# Designing a nanobody against an ArnR1-like winged helix-turn-helix protein

Target, an ArnR1-like winged helix-turn-helix domain-containing protein from Sulfolobaceae (possibly one domain of it): MALFNKRKRDKYDIYHDILKACKNNVGGINKTRLMYSANLTFEVANKYLPLLEKCGLIIRKDNLYFITNKGEEVLQKLTRFKEIKGEMKEIVEKLKEELPH

Starting binder, a 116-residue nanobody: EVQLVESGGGQVETGGSLRLSCQASGSPANILAIAWFRQRPGKEREFVATIDFGDGIATYGSSVKGRFTISRDNAKSTVYLQMNSLKPEDTAVYYCYAELKDDNSWGQGTQVTVSS

Backbone model:
């Protein structure tokens, strides 16, 4: 029944949500509030936060996370990508209703 | 170094209430926030609630908002999770988590079982 997990976020959705949470918190966001704001489990946060930090998209200072200028540029691209994915999903759903299985 | 001990878990019927306690010992002045996470069988640890030690603001996961309340006692060594209107979906091991400046700490977990 793998198709019933189709609402799980992909890694780009997770990157988007982390960067957006940091951007929305200009004074910095601690790890616990970041996990809540981006809907992260502890394991997902430990997987992705170090990756984003290594790539210079976020920085950690005094246990607060901040988005970088590079991170804001990438966030804009992720936001557009999420929008395009949504449009593709709608088209695919309509095609499935109209075309043979 | 901070050690966390949870208590107050148990079995309760749907619609019932439980109050979990998380007692911190060691160097509590270093705690930035205390949170509760829960882990259902075969699942990752999901966020339940947190209370920030700097501003005192409490934040809740969407599945528990309005039913659960996190609070801190006057002695500032114990954090509580009041769980009302419990549902079978709330059945999990509940973990207390402390965020420190350069580290973090987990409690051992306490089982909450909500029967139909």
């Amino acid at each position: 029944m793998a198709l019933f997990n189709k609402r799980k976020r992909d890694k780009y959705d997770i990157y988007h949500d982390i960067l957006k949470a940091c951007k929305n918190n200009v004074g910095g966001i601690n790890k616990t509030r970041l996990m809540y704001s981006a809907n992260l489990t502890f394991e997902v946060a430990n997987k992705y936060l170090p990756l984003l930090e290594k790539c210079g998209l976020i920085i950690r200072k005094d246990n607060l996370y901040f988005i970088t200028n590079k991170g804001e540029e990438v966030l804009q691209k992720l936001t557009r990508f999420k929008e395009i994915k949504g449009e593709m999903k709608e088209i695919v759903e309509k095609l499935k209703e109209e075309l043979p299985h | 170094e901070v050690q966390l001990v949870e208590s107050g878990g148990g079995q309760v019927e749907t619609g019932g209430s439980l109050r979990l306690s998380c007692q911190a010992s060691g160097s509590p002045a270093n705690i930035l926030a205390i949170a509760w996470f829960r882990q259902r069988p075969g699942k990752e640890r999901e966020f339940v609630a947190t209370i920030d030690f700097g501003d005192g603001i409490a934040t809740y996961g969407s599945s528990v908002k309005g039913r659960f309340t996190i609070s801190r006692d006057n002695a500032k060594s114990t954090v509580y999770l009041q769980m009302n209107s419990l549902k079978p979906e709330d059945t999990a091991v509940y973990y207390c988590y402390a965020e420190l400046k350069d580290d973090n700490s987990w409690g051992q977990g306490t089982q909450v079982t909500v029967s139909s």

The target site comprises K31, T32, R33, M35, Y36, F42, E43 and V44 in helices, and N30, T41, D62 and N63 in loops. The nanobody meets it with framework residues and the loops CDR2 and CDR3. Numbering is sequential along each chain and follows no antibody scheme. All structures and binding outcomes here are computed predictions, not experimental measurements.

## Trial 1: L32T

How does L32T, in the binder's CDR1, rate for binding?

Result: Neutral, by prediction. Binder L32 only grazes target N63, and threonine makes no lasting contact, so there seems little to lose. The starting design stays.

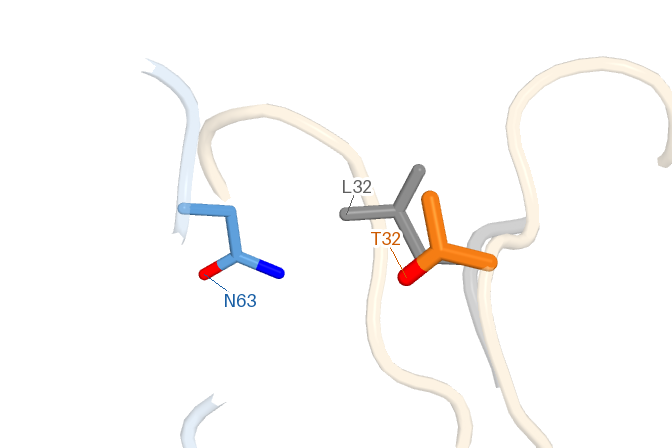
L32T near target N63, with the old side chain gray, the new one orange and target residues blue. Only one of the repeated predictions is pictured each time, with dashes for its possible hydrogen bonds; the text goes by what most predictions agree on, which may be fewer bonds.

## Trial 2: D52R

Should D52R, in CDR2, bind worse than the best design so far?

Result: Yes, it is predicted to bind worse. Binder D52 rests against target R33 and forms a salt bridge with it, whereas the variant cannot be placed reliably. Reversing the charge probably turns attraction into repulsion. D52 stays.

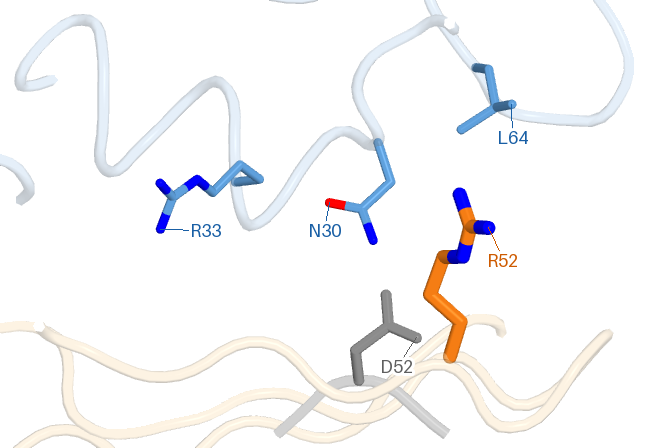
D52R with target N30, R33 and L64.

## Trial 3: Y97S

Does Y97S, in CDR3, improve complementarity with the target?

Result: No, predicted binding worsens. Binder Y97 lies against target F42, and with serine no dependable binding arrangement emerges. Serine is probably too small and polar to cover that hydrophobic surface. Y97 stays.

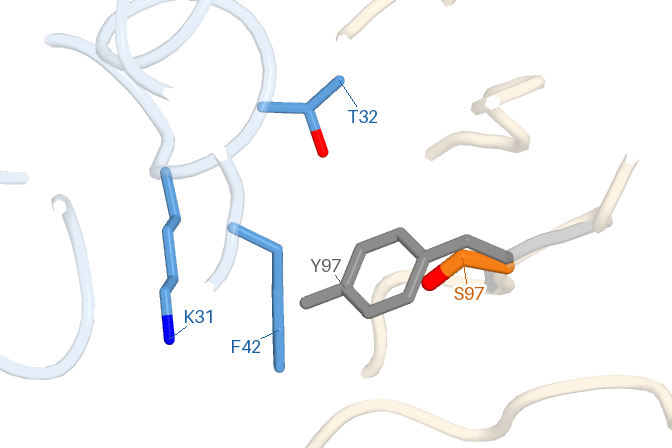
Y97S laid onto the earlier design's pose, with target K31, T32 and F42.

## Trial 4: E99D

Is E99D, in CDR3, an improvement over the best design so far?

Result: Yes, a predicted improvement. Both acids hydrogen-bond to the backbone of target K31 and T32 and to the T32 side chain. Aspartate still touches target K31 but gives up packing against N30. Elsewhere, binder Y97 gains contact with target M35, and the backbone of binder D103 bonds to target N63. The shorter acid may hold the same bonds while letting its neighbors settle closer. E99D is carried forward.

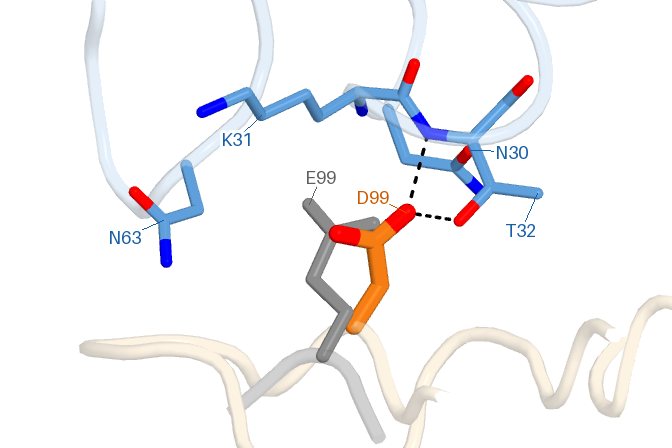
E99D with target N30, K31, T32 and N63.

## Trial 5: L100T

How does L100T, in CDR3, rate for binding?

Result: Strongly beneficial, by prediction. Either residue hydrogen-bonds to target N63 through its backbone. Binder N104 gains a hydrogen bond to N63 as binder D103 loses its own, and packing is lost between binder D52 and target R33, and between binder D99 and target K31. Threonine may favor a different loop shape, though the contacts do not explain so large a gain. L100T joins E99D.

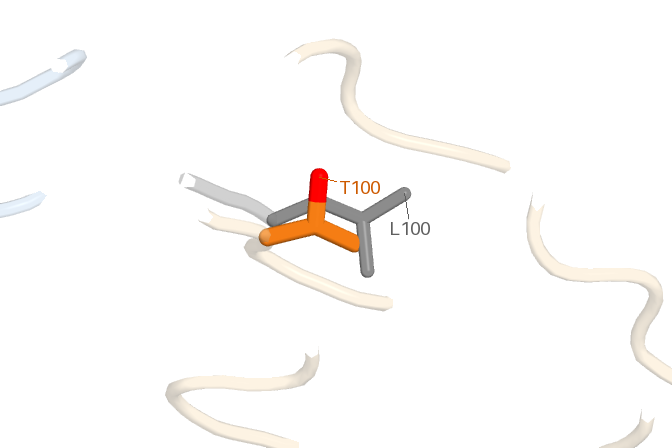
L100T, with no target residue close enough to draw.

## Trial 6: A58T

Should A58T, in CDR2, bind worse than the best design so far?

Result: No, it is expected to bind about the same. Neither residue makes a lasting target contact. Binder F47 loses its contact with target T32, at no apparent cost. A58 stays.

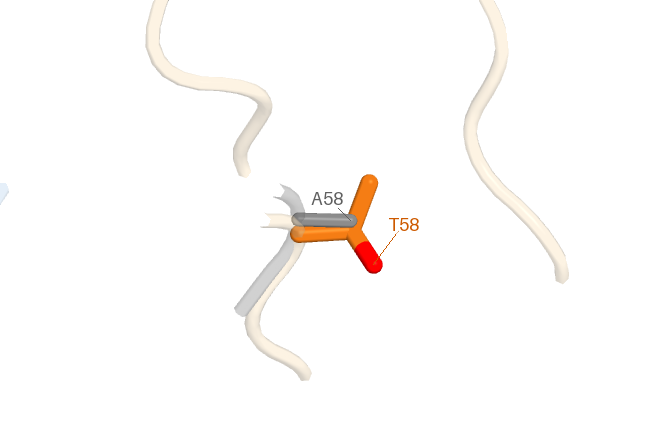
A58T, with no target residue near enough to show.

## Trial 7: N104E

Does N104E, in CDR3, improve complementarity with the target?

Result: No, predicted binding worsens greatly. The edit trades a hydrogen bond to target N63 for a salt bridge with target K31 and packing against F42. Meanwhile, binder Y97 loses contact with F42, and binder D99 loses its packing and side-chain hydrogen bond with target T32. The new salt bridge apparently cannot repay those losses. N104 stays.

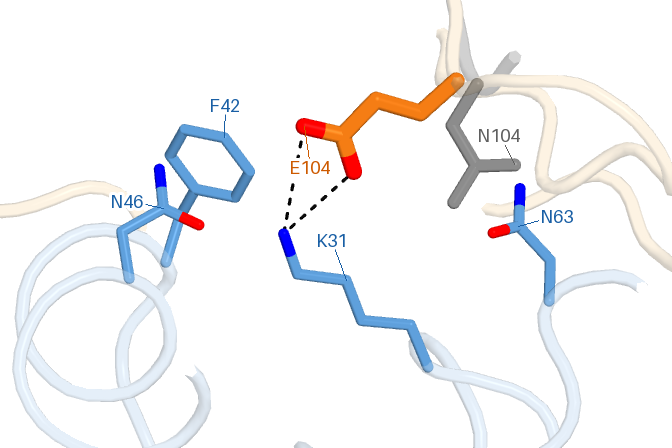
N104E with target K31, F42, N46 and N63.

## Trial 8: D102N

Is D102N, in CDR3, an improvement over the best design so far?

Result: No, it is predicted to be on par. The backbone of binder D102 hydrogen-bonds to target N63, which asparagine only brushes. The backbone of binder D103 picks up a bond to N63, perhaps compensating. D102 stays.

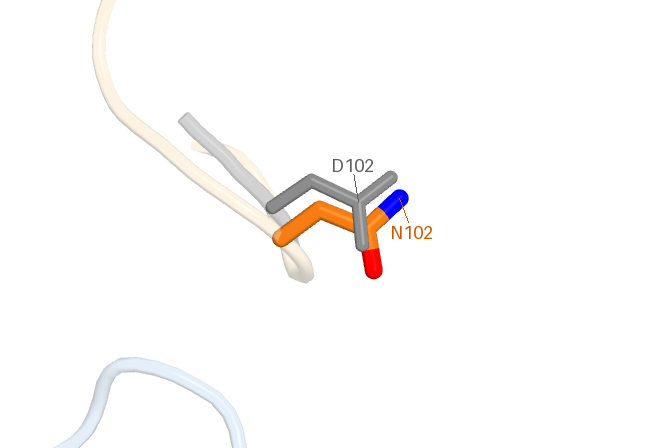
D102N, with no target residue close enough to draw.

## Trial 9: D52Q

How does D52Q, in CDR2, rate for binding?

Result: Very harmful, by prediction. Binder D52 now only skims target N30 and R33. Glutamine hydrogen-bonds to N30 and rests against R33, while binder F47 loses contact with target T32. Since arginine also fares worse here, negative charge near R33 probably matters more than added contact. D52 stays.

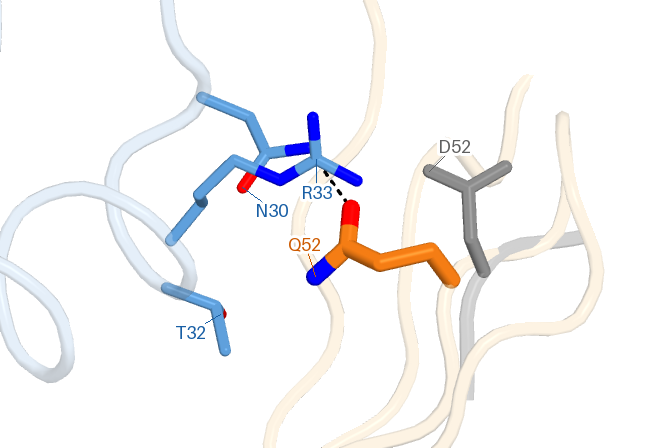
D52Q with target N30, T32 and R33.

## Trial 10: Y97F

Should Y97F, in CDR3, bind worse than the best design so far?

Result: Yes, it is predicted to bind far worse. Tyrosine touches target M35 and F42, but phenylalanine keeps only M35. Binder F47 also leaves target T32, though that happens harmlessly with A58T. The hydroxyl shows no hydrogen bond to the target, but may help position the ring against F42. Y97 stays.

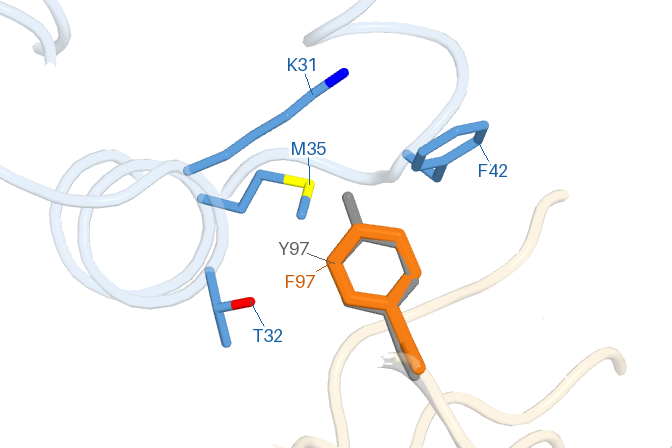
Y97F with target K31, T32, M35 and F42.

## Trial 11: Y97R

Does Y97R, in CDR3, improve complementarity with the target?

Result: No, computed binding worsens sharply. Arginine keeps contact with target F42 and hydrogen-bonds to target T32, but leaves M35 and brings positive charge near target K31. Binder L32 gains contacts with target N30, N63 and L64, while binder A35, F37 and E44 lose interactions with target T32, M35 and T41, respectively. Charge repulsion may be shifting the interface. Y97 stays.

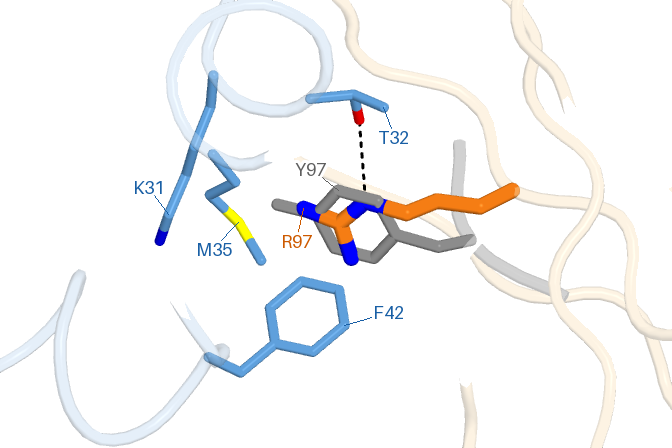
Y97R with target K31, T32, M35 and F42.

## Trial 12: D99Y

Is D99Y, in CDR3, an improvement over the best design so far?

Result: No, it is predicted to be a large step backward. Binder D99 nestles against target N30 and T32, bonding to the T32 side chain and the backbone of K31 and T32. The variant has no reliable placement. A bulky neutral ring probably cannot fill a polar niche that accepts either acid. D99 stays.

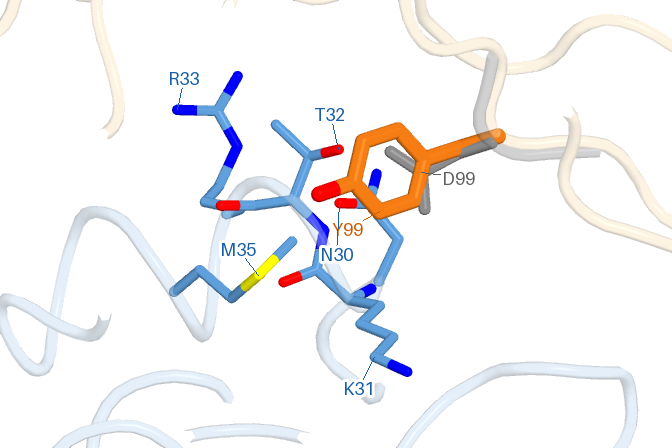
D99Y laid onto the earlier design's pose, with target N30, K31, T32, R33 and M35.

## Trial 13: Y97D

How does Y97D, in CDR3, rate for binding?

Result: Very harmful, by prediction. Tyrosine covers target M35 and F42, whereas with aspartate the binder's position becomes uncertain. A short, charged side chain is probably a poor partner for this hydrophobic patch. Y97 stays.

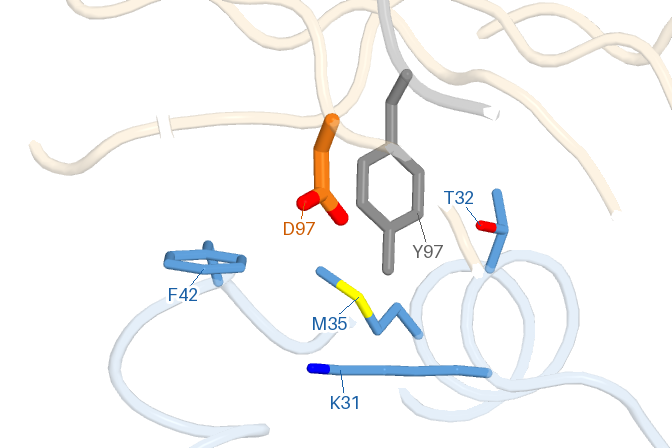
Y97D with target K31, T32, M35 and F42.

## Trial 14: D102E

Should D102E, in CDR3, bind worse than the best design so far?

Result: No, it is expected to bind about the same. The backbone hydrogen bond to target N63 gives way to a glancing contact. Together with D102N, this suggests that binder position 102 tolerates conservative edits. D102 stays.

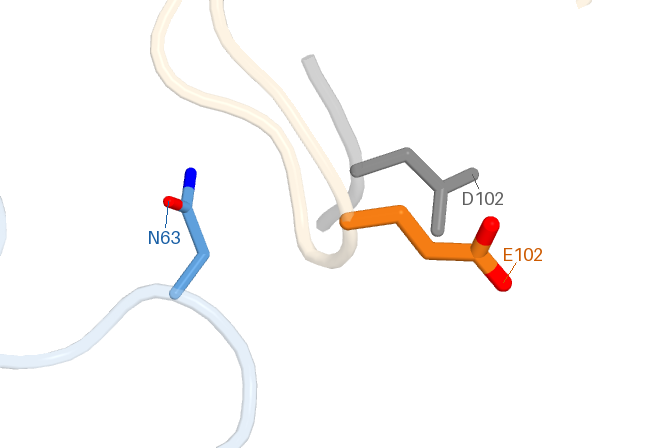
D102E with target N63.

## Trial 15: T59A

Does T59A, in CDR2, improve complementarity with the target?

Result: No, predicted binding is essentially unchanged. Alanine sits against target Y36 as threonine does, so a small side chain seems sufficient. T59 stays.

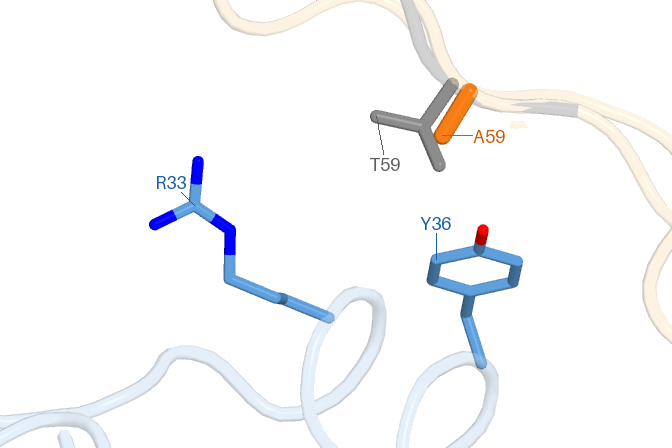
T59A with target R33 and Y36.

## Trial 16: I57R

Is I57R, in CDR2, an improvement over the best design so far?

Result: Yes, a predicted improvement. Isoleucine has no lasting target contact, arginine only grazes the similarly charged target R33, and binder D99 loses its packing against target T32. These contacts do not explain the gain. I57R is carried forward.

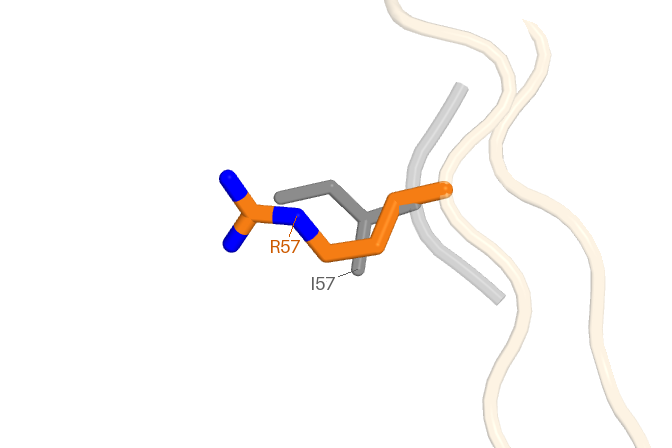
I57R, with no target residue near enough to show.

## What this target wants from a binder

The best design overall is I57R/E99D/L100T, predicted to bind far better than the start, with a confidently modelled interface.

Final sequence: EVQLVESGGGQVETGGSLRLSCQASGSPANILAIAWFRQRPGKEREFVATIDFGDGRATYGSSVKGRFTISRDNAKSTVYLQMNSLKPEDTAVYYCYADTKDDNSWGQGTQVTVSS

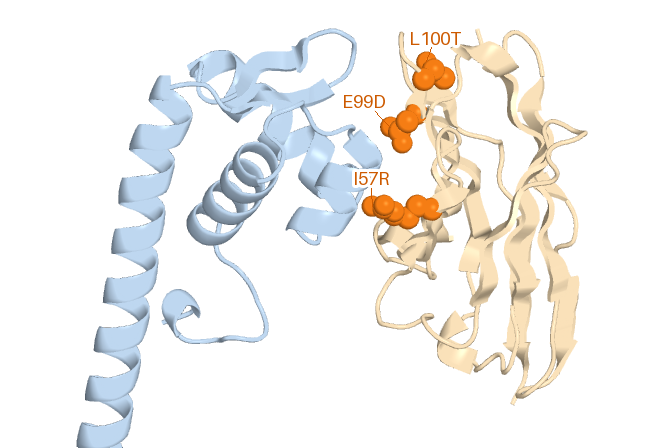
The final complex, with the target pale blue, the binder pale orange and the I57R/E99D/L100T side chains as orange spheres.

The predictions favor aromatic cover for target M35 and F42, with tyrosine at binder position 97 outperforming serine, phenylalanine, arginine and aspartate. Framework F37 and W106 share that patch. Binder F47 and T50 meet target T32, while binder E44 and R45 bond to the target stretch from T41 to E43. These supporting positions are never edited, so their importance is inferred from contacts alone.

Among polar positions, the predictions favor a short acid at binder 99 to hydrogen-bond with target T32, aspartate at 52 to pair with target R33, and asparagine at 104 to bond with target N63. They also favor binder T100 and R57, for less clear reasons. Binder positions 32, 58, 59 and 102 tolerate the edits tried.

The predictions argue against removing the binder's negative charge at 52, replacing Y97, placing a bulky ring at 99, or gaining a salt bridge at 104 at the expense of established contacts.